# Mutating a minibinder against phosphoenolpyruvate–glycerone phosphotransferase

The target was a bacterial phosphoenolpyruvate–glycerone phosphotransferase.

Target sequence: MIGFVVVSHSKELAEAAIHLANEMKKYNFPLINGSGTDGDFLGSNPLIIKEAILKAKTDKGVLIFVDIGSSVLNTQVAIDFLKDEGVDVENIKIADAPLVEGLIAGVAVNDEKADIESVLDELKELKTFSKLTY

Starting binder: SLSPLEQIRAVLSDVNVNFGDFADDFAKMSEDELEDLLRSIQDIKRGAEDQGNDPAARAQLRRYIKRFVKRIIEWAAAQRAARAAQ

A model of the two together, with the target as the first chain:
């Protein structure tokens, strides 16, 4: 199974998203909160994200769920840090999907046969999903 | 009171990163972007200092800060290019 990391500007938002996703989670795999800063402000810290990725990493890799723009940037920096430290980052990917919808869908499909690229492809369809569909 | 740029210079000096290597790029950034950069490198520095003080840890902190600054400069340049294309 793939390891999961959640990165949000709010540590509390990420904890709530993880709590909700755990209601749908059928398999045992790491689901790690990589959110927040060391300070008293909202945002993310690439060193915190890097440690979360290491905790989540399995032989299948890591899939990272993000909320908004700067979380993406800081996650990319965290991957750069890992690469510089000699970690194989080929299977460390950012999900291009809305955080909550992507995380819920991701935990539902992450079984023993899941691979990162197939999960990423399934998540791409969430980019065009309308919540106001009849 | 120190400007965001003067404070960035102090943080870079403290972690042995050459401010001059980035000075022209910083000059192209907005004050809001510089304030965000400053806050971020202060946070990275604080978190890393809590992990250790040996020479290897300090060298790694220098690499983290330098990599982060380069990435932010690239991002800021990309944002300027995108706005100019609109």
């Amino acid at each position: 199974m793939i390891g999961f990391v959640v990165v949000s500007h709010s540590k509390e938002l990420a904890e709530a998203a993880i709590h909700l996703a755990n209601e749908m989670k059928k398999y045992n795999f790491p689901l790690i909160n990589g959110s927040g800063t060391d300070g008293d402000f909202l945002g993310s810290n690439p060193l915190i994200i890097k440690e979360a990725i290491l905790k989540a990493k399995t032989d299948k890799g890591v899939l990272i769920f993000v909320d908004i723009g700067s979380s993406v940037l800081n996650t990319q920096v965290a991957i750069d840090f890992l690469k510089d430290e000699g970690v194989d980052v080929e299977n460390i990917k950012i999900a291009d999907a809305p955080l909550v919808e992507g995380l819920i869908a991701g935990v539902a499909v992450n079984d023993e046969k899941a691979d990162i690229e197939s999960v990423l492809d399934e998540l791409k369809e969430l980019k065009t999903f309308s919540k106001l569909t009849y | 009171s120190l400007s965001p740029l003067e404070q960035i210079r102090a943080v870079l000096s403290d972690v042995n990163v050459n401010f001059g290597d980035f000075a022209d790029d910083f000059a192209k950034m907005s004050e809001d972007e510089l304030e965000d950069l400053l806050r971020s490198i202060q946070d990275i520095k604080r978190g890393a200092e809590d992990q250790g003080n040996d020479p290897a840890a300090r060298a790694q902190l220098r690499r983290y800060i330098k990599r982060f600054v380069k990435r932010i400069i690239e991002w800021a340049a990309a944002q300027r290019a995108a706005r100019a294309a609109q």

Every structure and outcome here was computed, and none was measured in an assay.

## Round 1: D43L

Once D43L was introduced, the binder was predicted to bind more weakly than its parent, the starting design. On the binder's third helix, D43 had packed against target F41 and hydrogen-bonded to target N45 and the backbone of D38. Leucine removed a negative charge near the acidic D38, but its side chain cannot form those bonds, which probably mattered more. The variant could not be placed reliably on the target and was dropped.

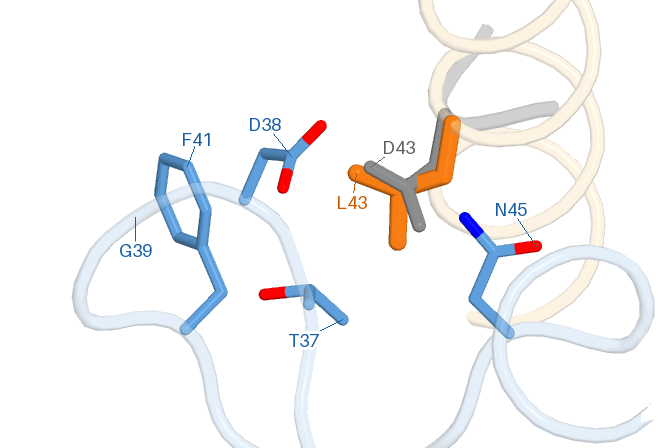
D43L beside target D38, F41 and N45, with the old side chain in gray, the new one in orange and target residues in blue. Each close-up shows one of several predicted models, with close polar atoms joined by dashes; the discussion ignores those that don't recur across predictions.

## Round 2: R67W

Against the target, the R67W form was predicted to perform worse than the parent. R67, on the binder's fourth helix, had made a salt bridge with target D84 while resting against D80 and F81. Tryptophan's placement was uncertain, but losing a positive charge beside this acidic stretch was a likely cost. R67 stayed.

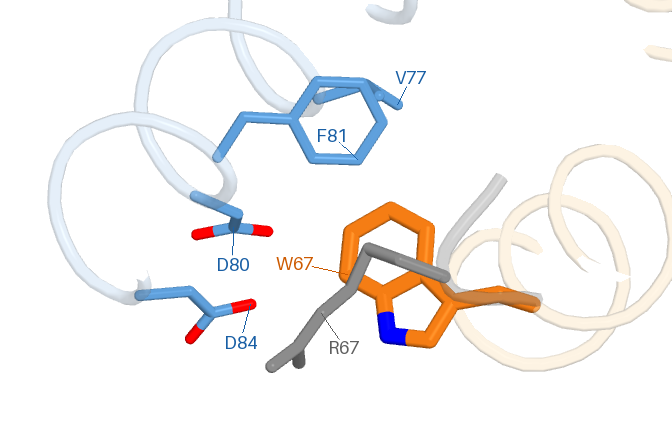
R67W with target V77, D80, F81 and D84.

## Round 3: R71A

The R71A variant's modelled grip on the target was looser than before. One turn further along the fourth helix, binder R71 had lain against target V77 and paired with the charge of D80. Alanine is too short to offer the same packing and cannot form a salt bridge. Either loss could have contributed, though no dependable complex emerged to show it.

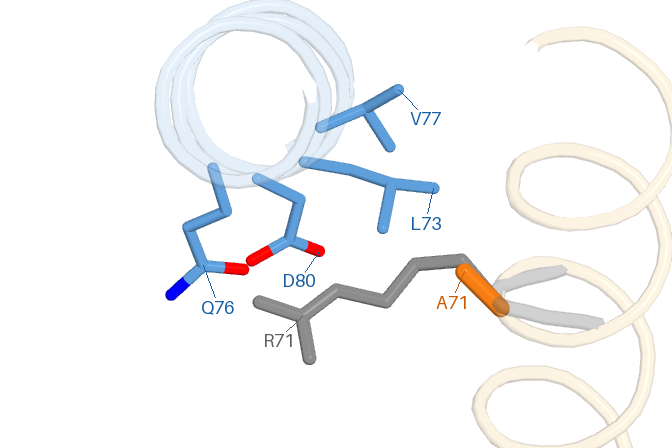
R71A laid onto the parent's pose, near target V77 and D80.

## Round 4: R71N

For R71N, the computed verdict was an impaired binder. Asparagine is polar, but it is also short and neutral, making it a poor substitute for arginine at target V77 and D80. Its own contacts could not be assigned with confidence. Polarity alone appeared insufficient, and the parent kept R71.

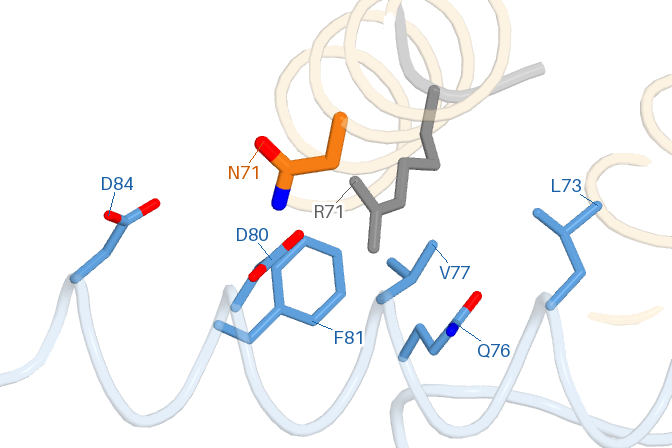
R71N among target Q76, V77, D80 and F81.

## Round 5: Y64H

Next came Y64H, which tended to worsen predicted binding. Y64, on the binder's fourth helix, had set its ring against target L47 and F81 and hydrogen-bonded to K50 and E85. The variant's binding position was unresolved, but the smaller histidine plausibly could not cover the hydrophobic pair and still reach the charged one. Tyrosine was retained.

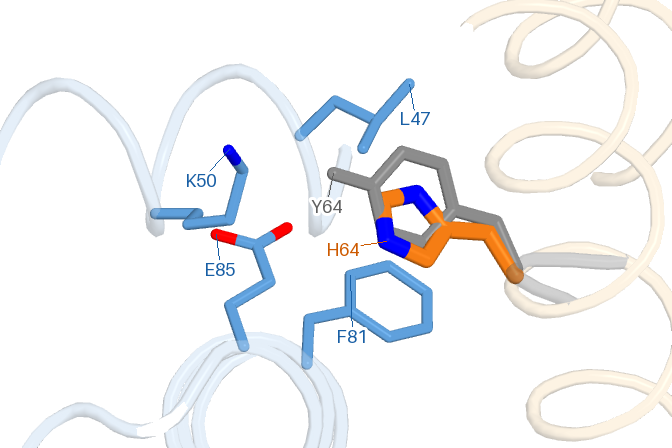
Y64H laid onto the parent's pose, with target L47, K50, F81 and E85.

## Round 6: R46H

With R46H in place, the binder was predicted to be neither tighter nor weaker. On the third helix, binder R46 had only grazed target D38 and G39, whereas histidine settled against D38. That closer contact with the loop brought no evident benefit, so the parent was unchanged.

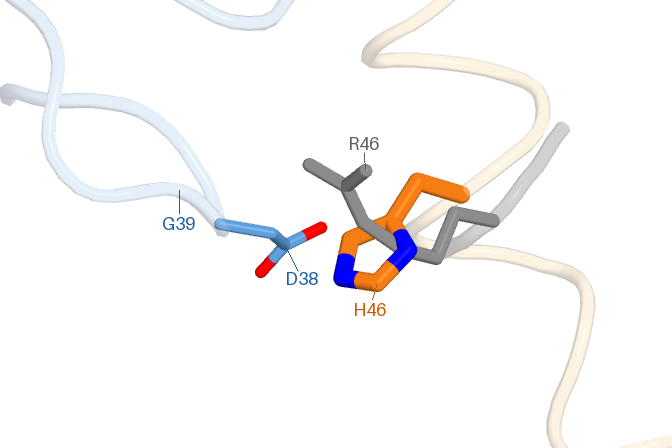
R46H next to target D38 and G39.

## Round 7: R71Y

The R71Y form performed worse than the parent in the predictions and was set aside. It gave no trustworthy bound structure. Tyrosine had the bulk to cover target V77 in principle, but no positive charge for D80. Small, polar and aromatic replacements had now all fallen short, pointing to the salt bridge as the likely missing feature.

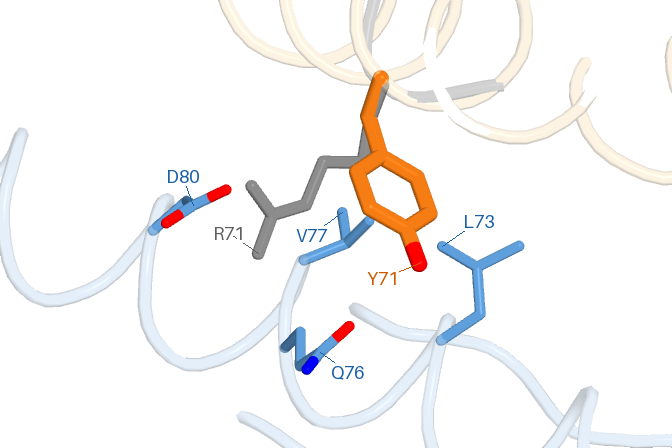
R71Y laid onto the parent's pose, near target L73, Q76, V77 and D80.

## Round 8: R39M

The R39M variant's predicted grip was no tighter or looser than before. Binder R39, on the third helix, had leaned on target F41 without forming a salt bridge. Methionine's long, flexible chain might have served the same purpose, although the modelled complex was too uncertain to tell. The mutation was not kept.

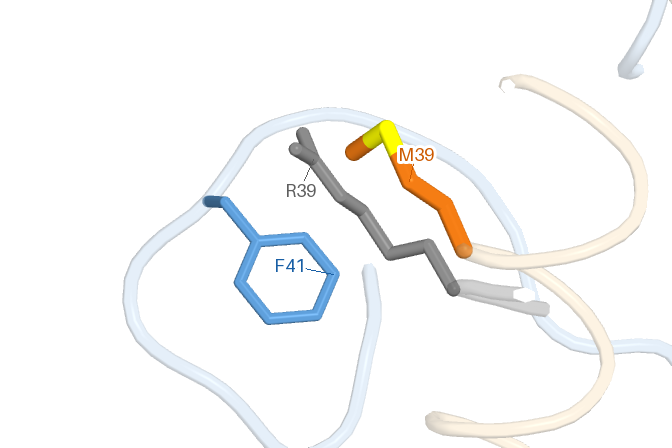
R39M beside target F41.

## Round 9: R39V

The computed verdict on R39V was an equivalent binder. Whether the short, branched valine still reached target F41 was unclear, since this variant also lacked a reliable placement. Together with methionine, it suggested that neither charge nor length was critical at binder position 39. The starting design remained the parent.

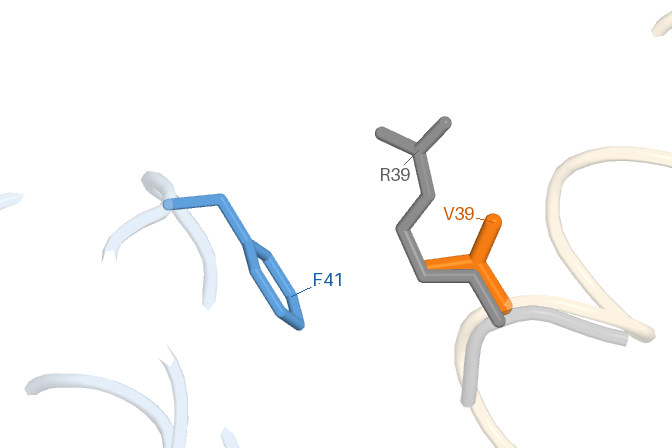
R39V beside target F41.

## Round 10: G47H

Then came G47H, which greatly improved predicted binding. Glycine, on the binder's third helix, had scarcely reached target D38. Histidine hydrogen-bonded to target D38 and E51 and packed against both, as well as L47 and I48. Nearby, binder Q51 gained a hydrogen bond to target E51, while binder D50 came close to the like-charged D38.

Histidine's ring combines a flat packing surface with hydrogen-bonding nitrogens, which seemed well suited to a spot where acidic and hydrophobic residues meet. The G47H variant became the parent.

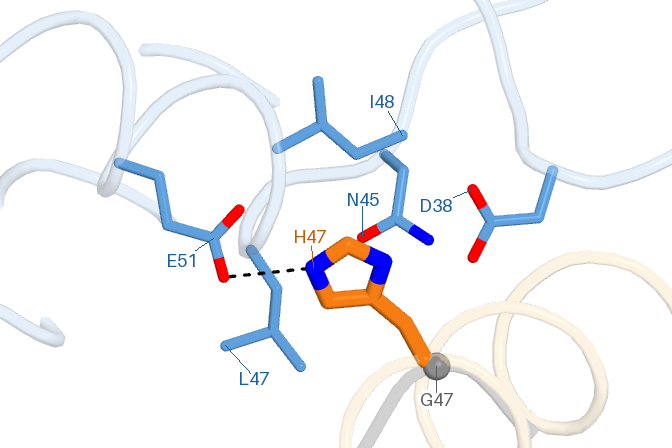
G47H among target D38, N45, L47, I48 and E51.

## Round 11: F68L

Once F68L was added to the new parent, predicted binding was neither tighter nor weaker. F68, on the binder's fourth helix, had touched target P46 and V77, and leucine kept only V77. Elsewhere, binder I44 picked up target F81. Binder D43 lost its packing on target T37 and its bond to the D38 backbone, but also escaped D38's charge. These shifts may have balanced out, and F68 stayed.

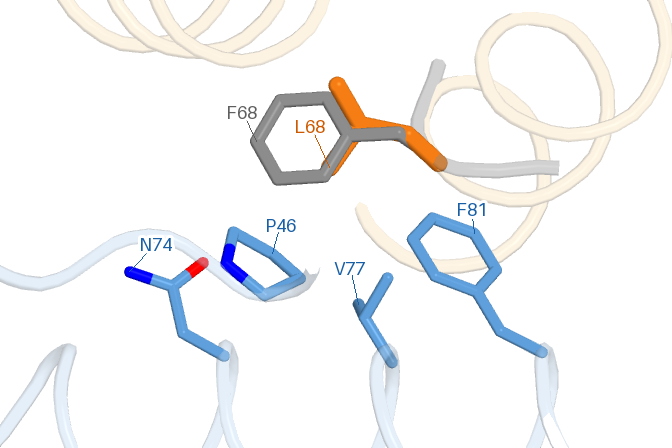
F68L with target P46, N74, V77 and F81.

## Round 12: F68I

Against the target, the F68I form was predicted to do worse than the parent and was dropped. Isoleucine still touched target P46 and V77, but binder R39 lost target F41, and binder D43 lost T37 and its bond to the D38 backbone. The contacts did not clearly explain the result, since the tolerated leucine had shared those D43 losses. Isoleucine branches close to the backbone and may simply have fitted this helix less comfortably.

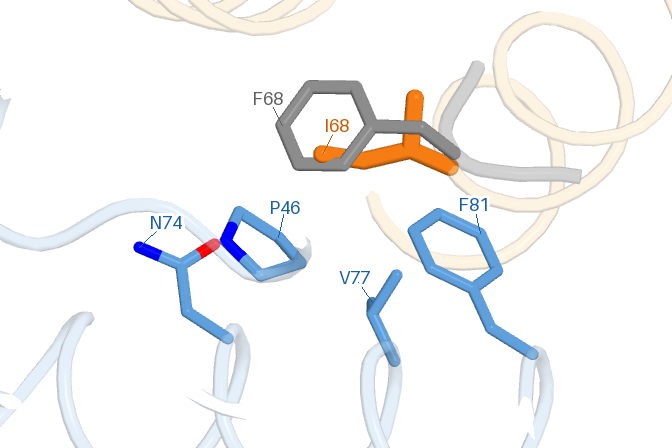
F68I with target P46, N74, V77 and F81.

## Round 13: H47M

The H47M variant's modelled grip was far looser than the parent's. Methionine preserved packing against target L47 and I48 but gave up the hydrogen bonds to D38 and E51. Binder Q51 also lost its bond to target E51, and binder D43 lost its T37 contact and its backbone bond to N45. A new salt bridge from binder R46 to target D38 did not compensate. Hydrophobic contact alone appeared inadequate, so H47 stayed.

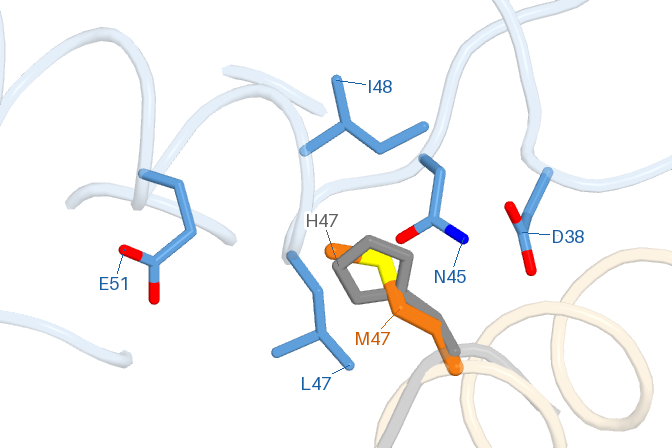
H47M among target D38, L47, I48 and E51.

## Round 14: F68Y

For F68Y, the predicted verdict was an equivalent binder. Tyrosine maintained the ring contacts with target P46 and V77 and added a hydrogen bond to N74. A new hydrogen bond often just replaces one made with water, which may be why it brought no clear gain. The parent kept phenylalanine.

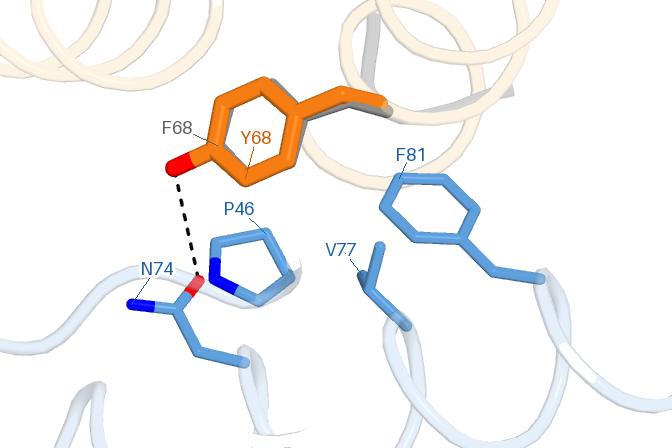
F68Y with target P46, N74, V77 and F81.

## Round 15: R39F

R39F tended to leave predicted binding alone. Phenylalanine lay against target T37 as well as F41, while binder D43 lost its own F41 contact and its close approach to D38's charge. This looked like a reshuffling of contacts around a tolerant position, and the mutation was not carried forward.

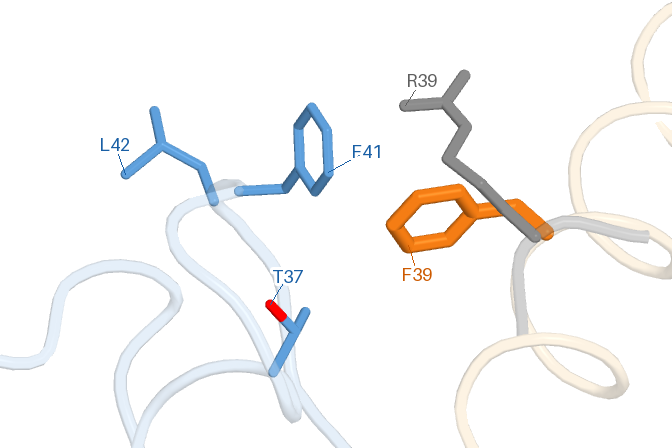
R39F near target T37, F41 and L42.

## Round 16: A48F

Once A48F was introduced, the binder was predicted to be far weaker. Binder A48, on the third helix, had only brushed target L47, and phenylalanine packed against it, so the contacts alone did not explain the drop. One possibility was crowding, because binder I44, H47 and Y64 already met that same leucine. Alanine was retained.

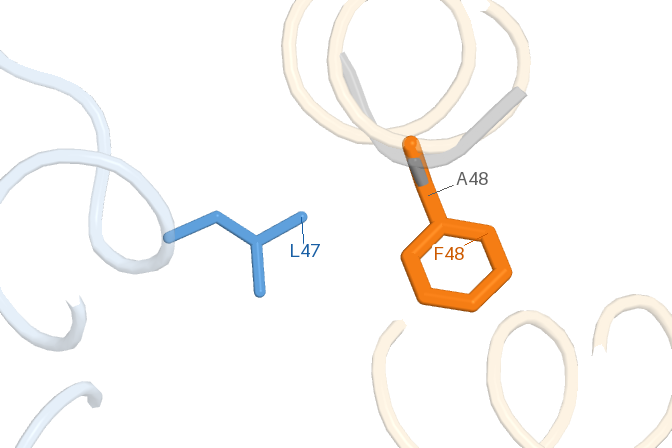
A48F beside target L47.

## Round 17: H47I

The H47I form performed far worse than the parent in the predictions and was discarded. Isoleucine packed against target D38, N45, L47 and I48, but could not replace histidine's hydrogen bonds. As with methionine, binder R46 gained a salt bridge to target D38 while binder Q51 lost its bond to E51. Binder D43 lost its F41 contact and its backbone bond to N45. Both hydrophobic substitutions thus suggested that histidine's polar network was central to its benefit.

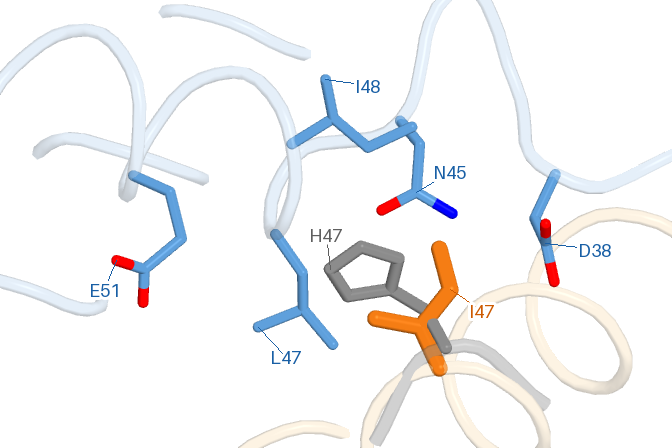
H47I among target D38, N45, L47, I48 and E51.

## Round 18: I72Y

The I72Y variant's predicted grip was tighter than before, and it became the parent. On the binder's fourth helix, tyrosine rested against target L73, just as isoleucine had. The contact changes lay elsewhere: binder W75 reached target G69, binder R46 packed against D38 and hydrogen-bonded to its backbone, and binder F68 lost P46. The larger ring may have seated the binder a little differently, favoring contacts away from the mutation itself.

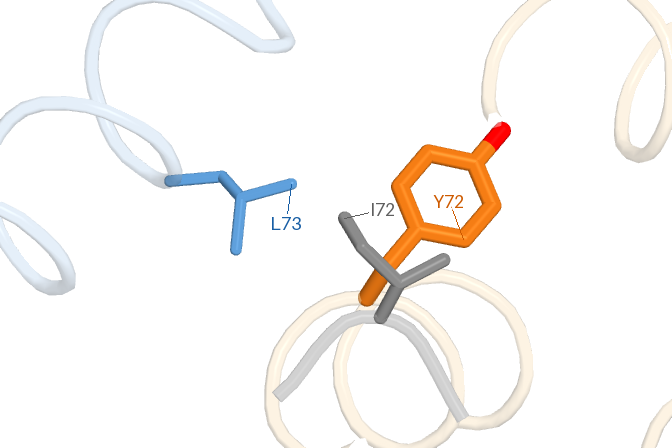
I72Y beside target L73.

## The G47H/I72Y design

The best design overall carried G47H/I72Y. It was predicted to bind far better than the starting design, with a confidently modelled interface.

Final sequence: SLSPLEQIRAVLSDVNVNFGDFADDFAKMSEDELEDLLRSIQDIKRHAEDQGNDPAARAQLRRYIKRFVKRYIEWAAAQRAARAAQ

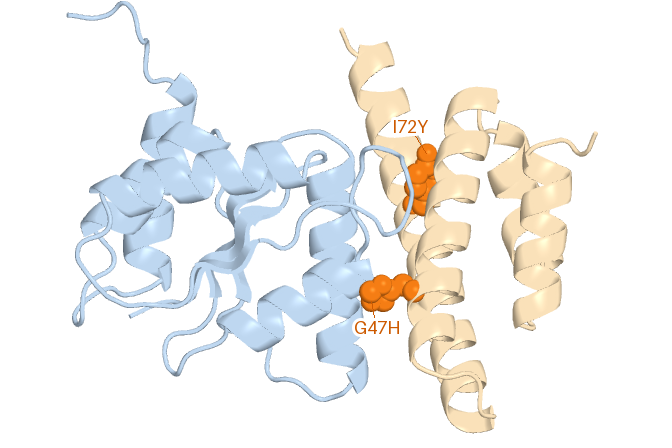
The whole final complex, with the target in pale blue, the binder in pale orange and the G47H/I72Y side chains as orange spheres.

## What this target wants from a binder

On the binder's third helix, the predictions favored side chains that both pack and hydrogen-bond. H47 was the clearest case, linking target D38 and E51 while covering L47 and I48. Binder D43 bonded to the target loop around D38 and N45, and binder I44, though never varied, supplied hydrophobic contact with P46 and L47.

On the fourth helix, they favored arginines at 67 and 71, opposite target D84 and D80, and a tyrosine at 64 spanning target L47, F81, K50 and E85. Tyrosine was preferred to isoleucine at binder position 72, where it shared target L73 with binder W75.

Binder position 39 accepted varied side chains, 46 accepted histidine, and 68 took leucine or tyrosine, all without a predicted gain. The predictions argued against hydrophobic replacements at 43 or 47, neutral residues at 67 or 71, histidine at 64, isoleucine at 68 and a bulky ring at 48. Extra packing alone was no dependable route to tighter predicted binding, least of all when it cost a hydrogen bond or salt bridge to this acidic surface.